# Nanobody variants against a molybdopterin oxidoreductase

The target was a protein annotated as a molybdopterin oxidoreductase, possibly a single domain of it. The site lay in its C-terminal half, across a helix, a short strand and the loops that follow.

Target sequence: MTVEKIVCVLCPMGCKIKYRVEDGKIVSVQGNRCPRGLSYLEDELKEPKRIVPTSVKVVNGELPLVSVKTNRPIPKRLIPKFMQLIKQVQAEAPVKVGDVILKNVLDTGVDVIATRTVKRVNSA

Starting nanobody (VHH) sequence: QLQLVESGGGLVQAGGSMRLSCAASRNIRNYEMGWHRQAPGKQRELVAKIVLGWPRYADSVKGRFTISRDNTKNTVYLQMNSLKVEDTAVYYCAADSPRKPEEYWGQGTQVTVSS

Predicted complex (target, then binder):
Amino acid sequence: MTVEKIVCVLCPMGCKIKYRVEDGKIVSVQGNRCPRGLSYLEDELKEPKRIVPTSVKVVNGELPLVSVKTNRPIPKRLIPKFMQLIKQVQAEAPVKVGDVILKNVLDTGVDVIATRTVKRVNSA
Amino acid sequence: QLQLVESGGGLVQAGGSMRLSCAASRNIRNYEMGWHRQAPGKQRELVAKIVLGWPRYADSVKGRFTISRDNTKNTVYLQMNSLKVEDTAVYYCAADSPRKPEEYWGQGTQVTVSS
Repeated sequence: MTVEKIVCVLCPMGCKIKYRVEDGKIVSVQGNRCPRGLSYLEDELKEPKRIVPTSVKVVNGELPLVSVKTNRPIPKRLIPKFMQLIKQVQAEAPVKVGDVILKNVLDTGVDVIATRTVKRVNSA
Repeated sequence: QLQLVESGGGLVQAGGSMRLSCAASRNIRNYEMGWHRQAPGKQRELVAKIVLGWPRYADSVKGRFTISRDNTKNTVYLQMNSLKVEDTAVYYCAADSPRKPEEYWGQGTQVTVSS
């Protein structure tokens, strides 16, 4: 059971909302200062989301590519833009499983992490 | 450590243009790079940020300012057009590392817009 965080952007206050979800239902919410913060959270949670696996280019690696994935689901509507963006990434070897390759992708709070290790070629 | 050095600031008349540069000491390709500003007596505020080829802007500068980067020169730019007196501030370059919550800041460059 994990506490999640979101920033409400409906007004200048920018409330940082902490919440928990169990079985698709919000079971606790903290940090909103008005009812619109709850509505904002509910609308964000209804959006279809996917974990996105892909690969990125590796510079100076024993392999030319490394597998990566988003560490949490991102909105499906953002996947086309995510794929355009991730193609521009070049990871410098060595890359280790779990390394963050791209942080806070598309301002979602979600990171892209490596799912494979790629060693540096000719490191001596 | 990543070092950031801003340049290009100075005095400009309202309605004018100015381009700021932020030179990085090493590869910034996967960093989120940004420009912030701090007017006298005010808190530092985000002006623009860019990761790879994806820029975002504060509402107050949208349409007037353009952030860009040249990865071959490890340099980020802020093109400022249609400058207003309220744009007067110290402008800081910032970099946010993808691996850790490590933030790097430049020393700042003064931009003064006269009426």

All structures and outcomes here came from computation, and no affinity was measured. Residues are numbered sequentially along each chain, without an antibody numbering scheme. Each variant was built on, and compared with, the best design so far, called the reference.

## The helix at Gln88 and the loop at Lys103 and Asp107

The first variant combined E32K in CDR1 with G53L in CDR2. Binder Glu32 had sat near the like-charged target Asp107, and the Gly53 backbone had hydrogen-bonded to target Gln88. Predicted binding was greatly reduced. No reliable pose emerged, so neither mutation could be singled out, although leucine may have crowded the target helix.

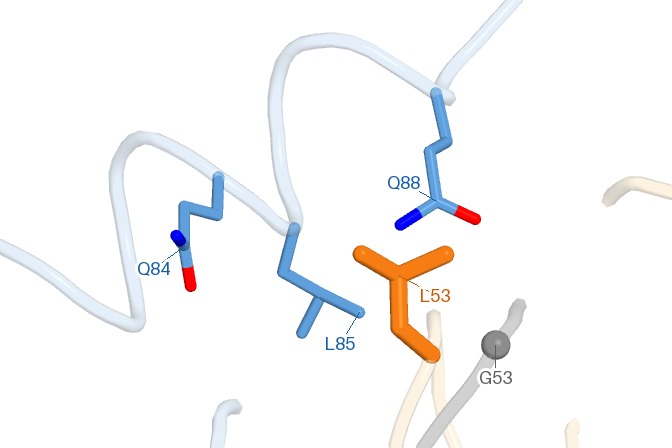
G53L is overlaid on the reference pose near target Gln84, Leu85 and Gln88, with the old residue gray, the new one orange and the target residues blue. Only one of the repeated predictions is pictured each time, with dashes for its possible hydrogen bonds; the text follows the consensus of the predictions, so the two can differ.

E32N came with K100Y in CDR3, removing the negative charge near target Asp107 and replacing a lysine whose backbone had bonded to target Lys103. Computed binding went down sharply. The nanobody could not be placed with confidence, leaving the loss unexplained.

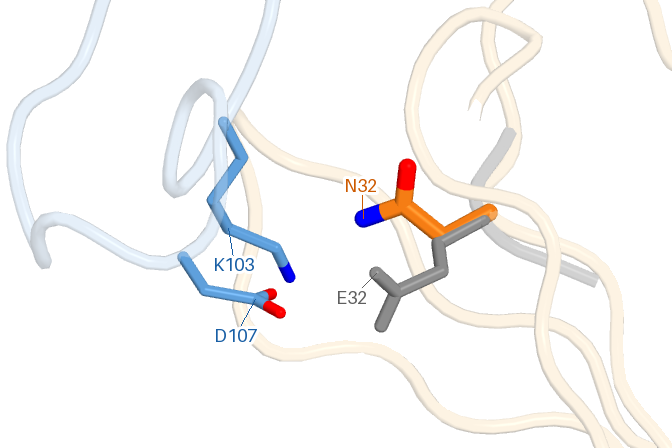
E32N is overlaid on the reference pose beside target Lys103 and Asp107.

W54R and K100W changed the CDR2 tryptophan that had rested against target Lys81, Leu106 and Asp107, and the lysine bonded to target Lys103. The calculation strongly disfavored the pair. The pose was uncertain, but arginine would plausibly cover this patch poorly and bring positive charge near target Lys81.

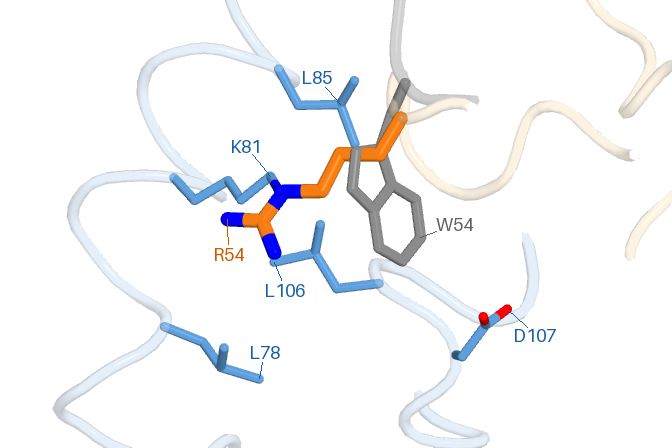
W54R is overlaid on the reference pose among target Lys81, Leu85, Leu106 and Asp107.

G53S added a small side chain where the binder's glycine had reached target Gln88 through its backbone. The modelled interaction got stronger, and this variant became the reference. Ser53 kept the backbone bond and also hydrogen-bonded to Gln88 through its side chain. Serine was probably compact enough to fit beside the helix while offering a hydroxyl to the glutamine.

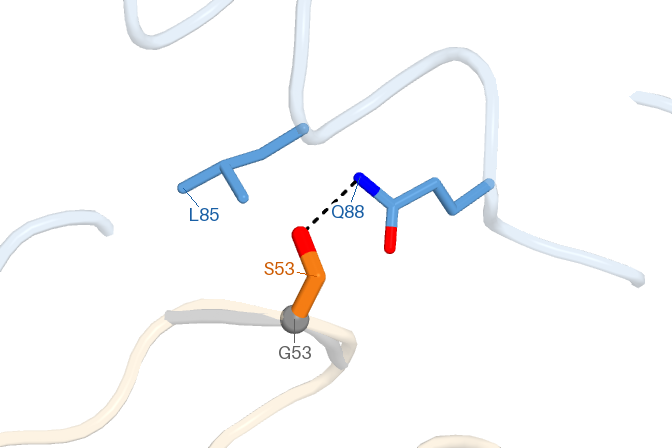
G53S is shown beside target Leu85 and Gln88.

## The leucine patch and the loop from Asp99 to Lys103

W54M was paired with S97D. In the reference, binder Trp54 had covered target Lys81, Leu85, Leu106 and Asp107, while the Ser97 backbone had bonded to target Lys103. Predicted binding was far weaker. There was no dependable pose to inspect, though a flexible methionine may have been a poor substitute for a broad, rigid ring.

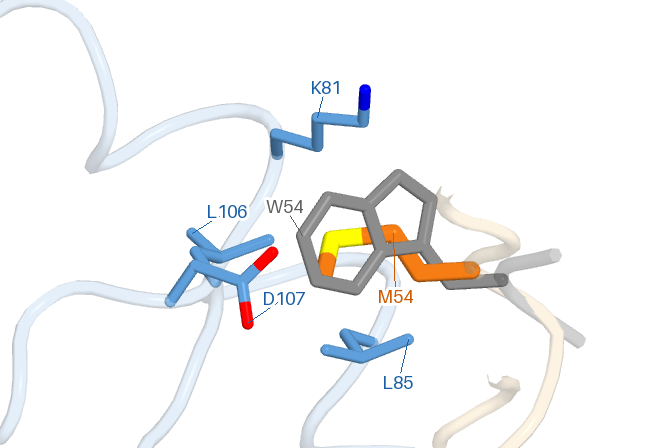
W54M is shown with target Lys81, Leu85, Leu106 and Asp107.

P98W replaced a CDR3 proline that had only grazed target Val100, Ile101, Leu102 and Lys103. Computed binding went down. Trp98 packed against target Val89, Leu102 and Lys103, but neighboring Ser97 lost its backbone bond to that lysine. The bulky ring probably gained its packing by displacing the binder's loop.

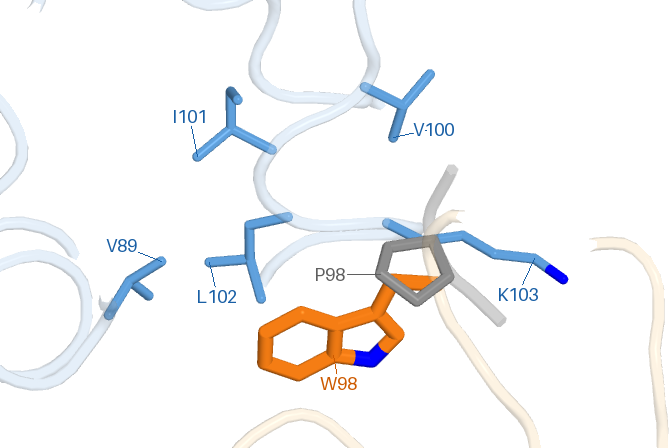
P98W is shown with target Val89 and the stretch from Val100 to Lys103.

S53Q and R99H altered the serine bonded to target Gln88 and a CDR3 arginine. In the reference, that arginine had formed a salt bridge with target Asp99 and hydrogen bonds to the backbone of target Glu92 and Pro94. The modelled interaction got much weaker. Gln53 kept the backbone bond but traded the side-chain bond for packing, His99 merely lay against target Val100, and binder Leu52 left target Leu102. Losing polar contacts in both loops was a likely cause.

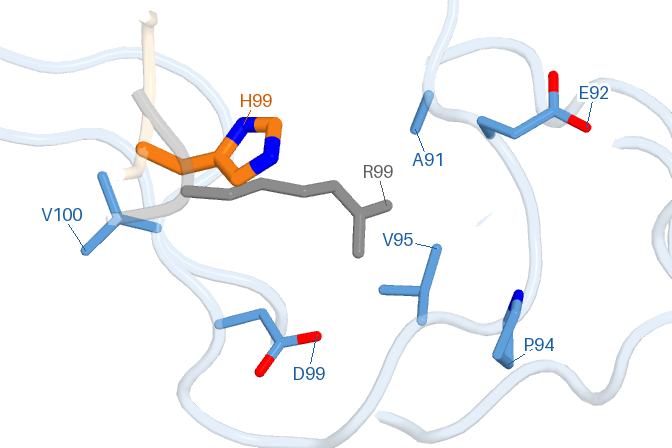
R99H is shown near target Glu92, Pro94, Asp99 and Val100.

W54Y and P98L changed the tryptophan spanning target Lys81, Leu85, Leu106 and Asp107 and the proline lightly touching target Val100 to Lys103. Predicted binding was heavily reduced. Tyr54 reached only Lys81 and Leu106, whereas Leu98 packed against target Leu102 and made a backbone-to-backbone bond with Lys103. Binder Arg99 gained contacts, but Asn30 lost its bond to target Gln90 and Leu52 left target Val89 and Leu102. The losses apparently outweighed the gains in CDR3.

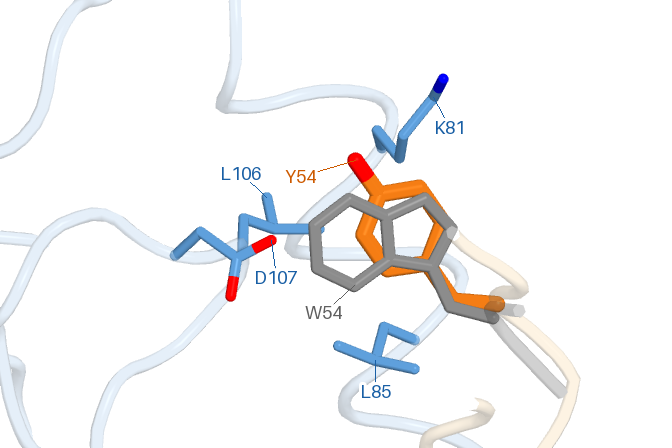
W54Y is shown against target Lys81, Leu85, Leu106 and Asp107.

R29S and W54K removed a CDR1 arginine that had leaned on target Gln90 and the ring lying over target Lys81, Leu85, Leu106 and Asp107. This combination was strongly disfavored by the calculation. No trustworthy pose resulted, though lysine, like arginine, seemed ill suited to leucines flanked by a positive charge.

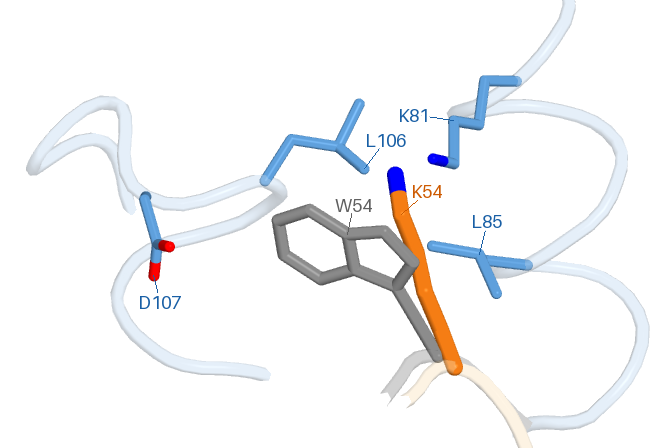
W54K is overlaid on the reference pose near target Lys81, Leu85, Leu106 and Asp107.

L52V and S97G both shortened binder side chains. Leu52 had packed against target Leu85, Gln88, Val89 and Leu102, and Ser97 had bonded to target Lys103. Computed binding fell a long way. Val52 reached only Leu85 and Gln88, and Gly97 made no lasting contact. Binder Asp96 lost its salt bridge to Lys103, Ser53 its backbone bond to Gln88, and Arg99 its bond to target Glu92. Shorter reach and a more flexible CDR3 may together have loosened the interface.

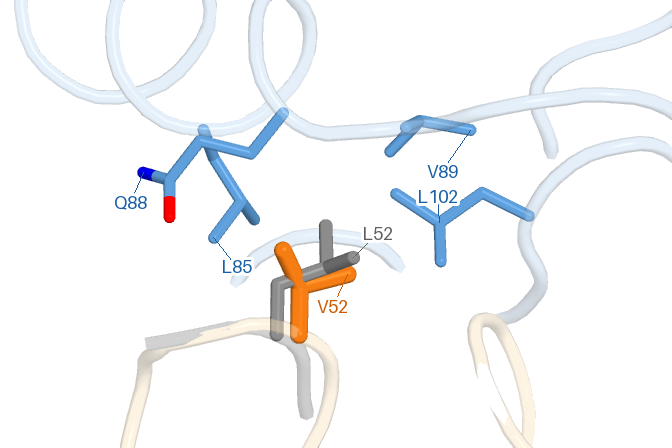
L52V is shown with target Leu85, Gln88, Val89 and Leu102.

L52F and R99Y put aromatic rings in place of that same packing leucine and the arginine that had held target Glu92, Pro94 and Asp99. Predicted binding was much weaker. Phe52 retained target Gln88, Val89 and Leu102 but not Leu85, and Tyr99 only rested on target Ile101. The missing salt bridge and hydrogen bonds offered a plausible explanation, though phenylalanine may also have contributed.

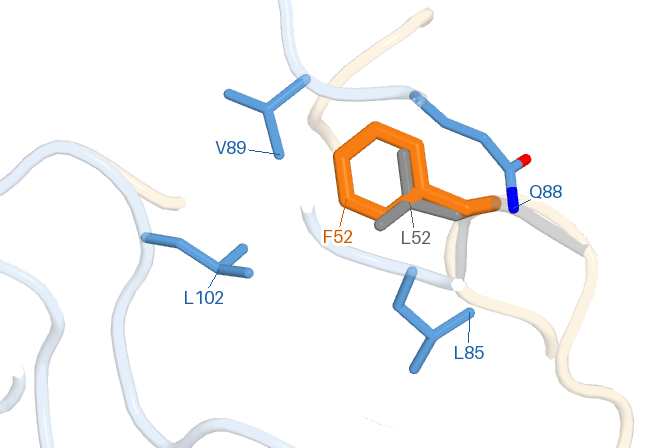
L52F is shown near target Leu85, Gln88, Val89 and Leu102, with the old binder overlaid on the new pose.

## The flanks at Gln90 and Asp107

R29H exchanged the binder arginine lying against target Gln90 for histidine. Predicted binding was essentially unchanged, and the reference stayed in place. His29 kept that packing and hydrogen-bonded to the backbone of target Gln88. Arginine's length and charge therefore seemed dispensable here, and the added bond brought no evident net benefit.

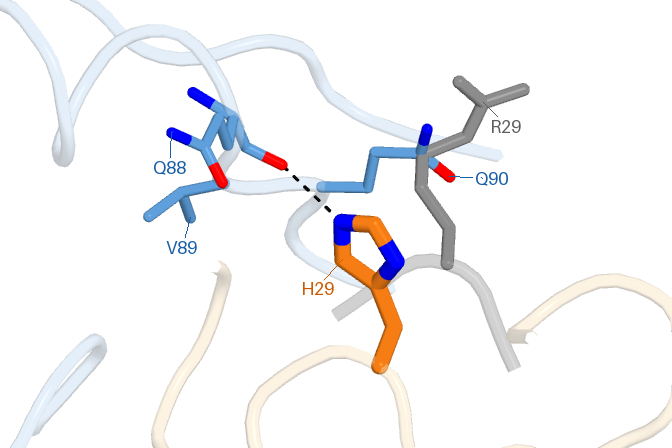
R29H is shown beside target Gln88, Val89 and Gln90.

W54Y alone replaced the tryptophan that had contacted target Lys81, Leu85, Leu106 and Asp107. The modelled interaction got weaker. Tyr54 held the lysine and leucines but missed Asp107, suggesting that the smaller ring could not span the patch. The penalty was milder than when P98L had accompanied it.

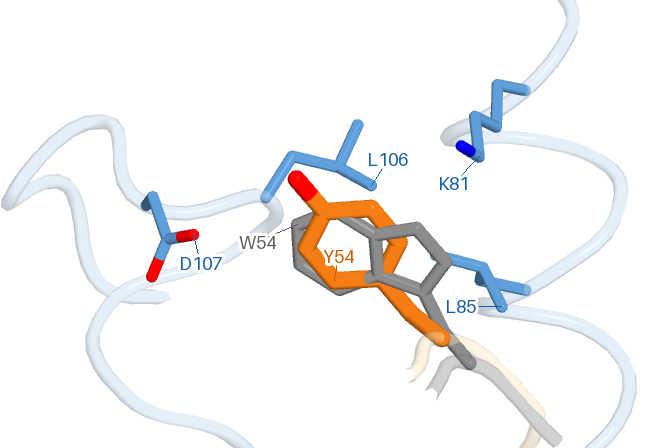
W54Y is shown among target Lys81, Leu85, Leu106 and Asp107.

R56Y and D96Q neutralized binder Arg56 and Asp96, which had formed salt bridges with target Asp107 and Lys103, respectively. Computed binding dropped steeply. The complex had no convincing pose. Charge pairing probably helped position the nanobody on this loop, although the separate worth of each bridge remained unknown.

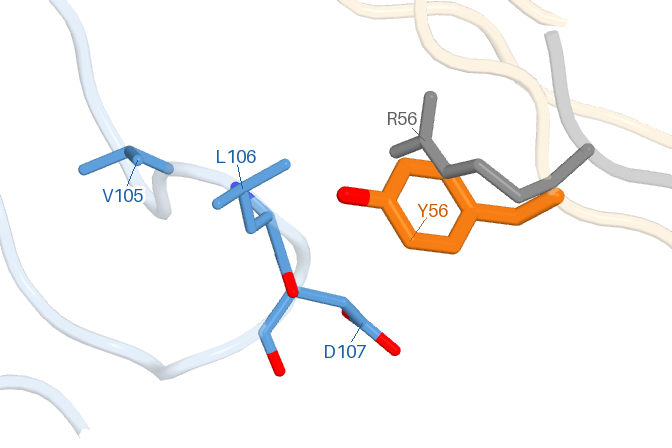
R56Y is overlaid on the reference pose near target Val105, Leu106 and Asp107.

W54F set a plain phenyl ring where tryptophan had met target Lys81, Leu85, Leu106 and Asp107. The calculation disfavored it. Like tyrosine, Phe54 kept everything but Asp107. Binder Arg56 now packed against that aspartate, while Arg99 lost its salt bridge with target Asp99. The similar outcomes for both rings pointed to their smaller size more than to tyrosine's hydroxyl.

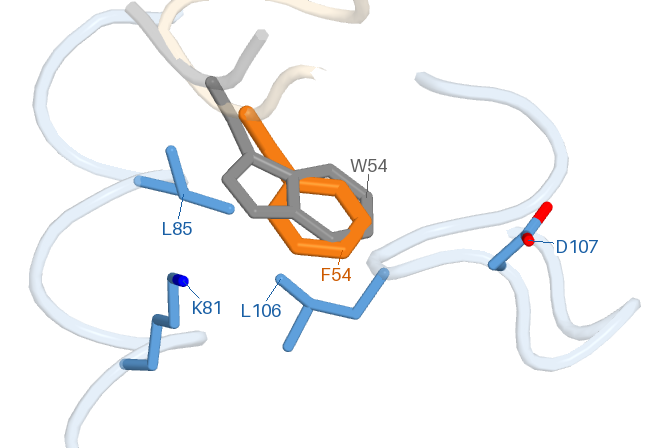
W54F is shown against target Lys81, Leu85, Leu106 and Asp107.

## CDR3 and the surface around target Leu102 and Lys103

K100Y and E103K changed binder Lys100, which in the reference had only brushed target Lys103, and binder Glu103, which had no persistent target contact. Predicted binding was improved, and both mutations were carried forward. Tyr100 still made only glancing contact, and the binder's new Lys103 made no steady one. The contacts did not explain the gain, and neither mutation could be credited alone.

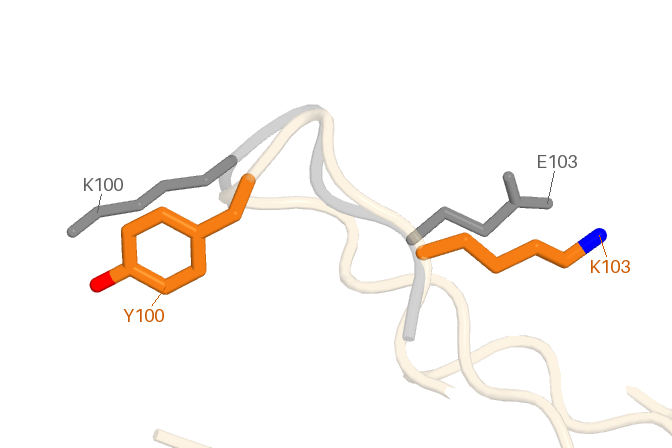
K100Y and E103K are shown with no target residue close enough to be drawn.

R29Y and P98V replaced the arginine against target Gln90 and the proline that now rested on target Val100 and Ile101. Computed binding went up, making this variant the reference. Tyr29 packed against Gln90 and bonded to the backbone of target Gln88. Val98 met target Leu102 and formed a backbone-to-backbone bond with target Lys103. Binder Arg99 gained packing on Ile101, while Asn30 lost its bond to Gln90 and Leu52 left target Val89 and Leu102. Valine has the backbone NH that proline lacks, which may have helped. However, Leu98 had made the same contacts in a disfavored variant, and the gain could be assigned only to the pair.

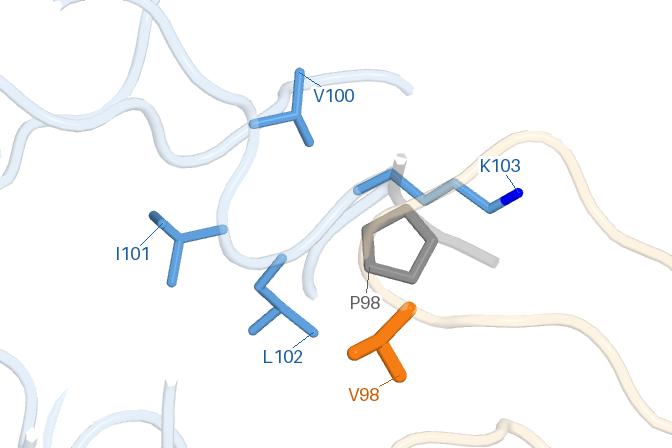
P98V is shown along target Val100, Ile101, Leu102 and Lys103.

S97Q and V98Y enlarged adjacent binder residues whose backbones had bonded to target Lys103, with the valine also touching target Leu102. The modelled interaction became far weaker. Tyr98 spread over target Val100 to Lys103 without the backbone bond, Gln97 had no stable contact, and binder Tyr100 lost a backbone bond to Lys103 that it had made in the reference. Contacts gained elsewhere, including in CDR1, did not compensate. As with P98W, bulk seemed to pull CDR3 out of its hydrogen-bonding position.

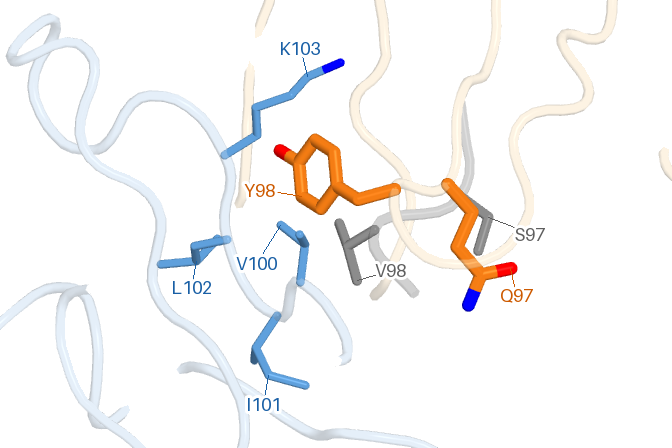
V98Y and S97Q are shown along target Val100 to Lys103, with the old binder overlaid on the new pose.

W54Y and V98E changed the tryptophan over target Lys81, Leu85, Leu106 and Asp107 and the valine against target Leu102 and Lys103. Predicted binding was severely reduced, and no reliable pose was found. Tyrosine had already been disfavored alone, and a carboxylate beside the hydrophobic Leu102 may have added to the cost.

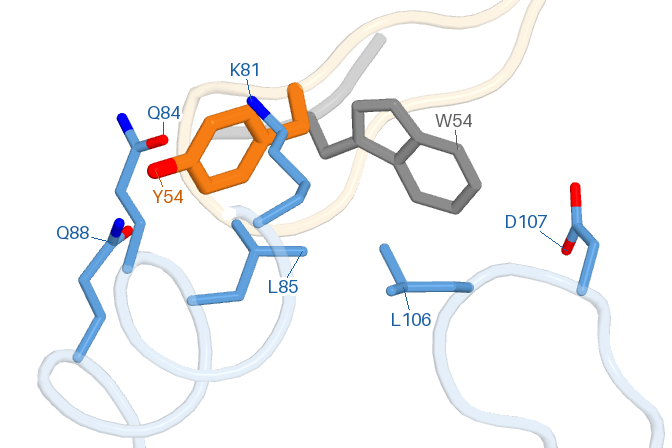
W54Y is overlaid on the reference pose near target Lys81, Leu85, Gln88, Leu106 and Asp107.

## The whole interface

The best design carried R29Y, G53S, P98V, K100Y and E103K. Its predicted binding was far stronger than that of the starting nanobody, and its interface was modelled with confidence.

Final sequence: QLQLVESGGGLVQAGGSMRLSCAASRNIYNYEMGWHRQAPGKQRELVAKIVLSWPRYADSVKGRFTISRDNTKNTVYLQMNSLKVEDTAVYYCAADSVRYPEKYWGQGTQVTVSS

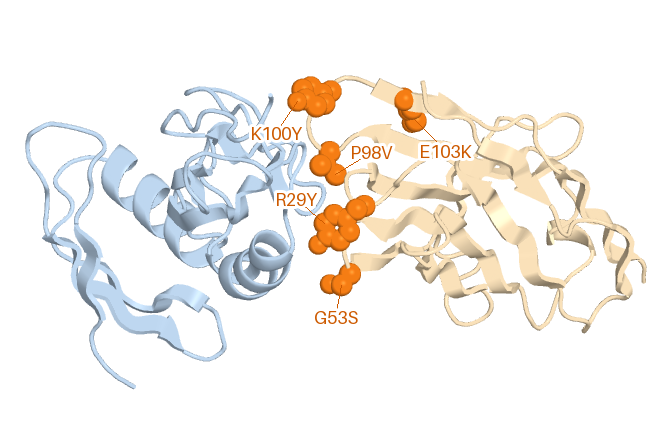
The final complex is shown with the target pale blue, the binder pale orange and the side chains that differ from the start as orange spheres.

In the binder's CDR2, the predictions favored leucine at 52 against the target helix, a small hydrogen-bonding serine at 53 for target Gln88, and tryptophan at 54 across target Lys81, Leu85, Leu106 and Asp107. Ser53 and Trp54 had the clearest support, since single mutations isolated both. In CDR1, the best design had tyrosine at 29 against target Gln90, where arginine and histidine had performed alike.

Along the target loops, the favored designs paired charges: binder Lys49 and Arg56 with target Asp107, binder Asp96 with target Lys103, and binder Arg99 with target Asp99. Lys49 was never varied, and the others changed only in double mutants. Compact residues at binder positions 97 and 98, serine and valine, suited backbone bonding to target Lys103. Binder Tyr100 and Lys103 were favored together, for no clear structural reason.

The predictions argued against smaller rings at binder position 54 and large aromatics at 98. On the less direct evidence of paired mutations, they also disfavored flexible or positive side chains at 54, longer ones at 53, and removal of the salt bridges. Extra packing was generally a poor trade when it displaced hydrogen bonds to target Lys103.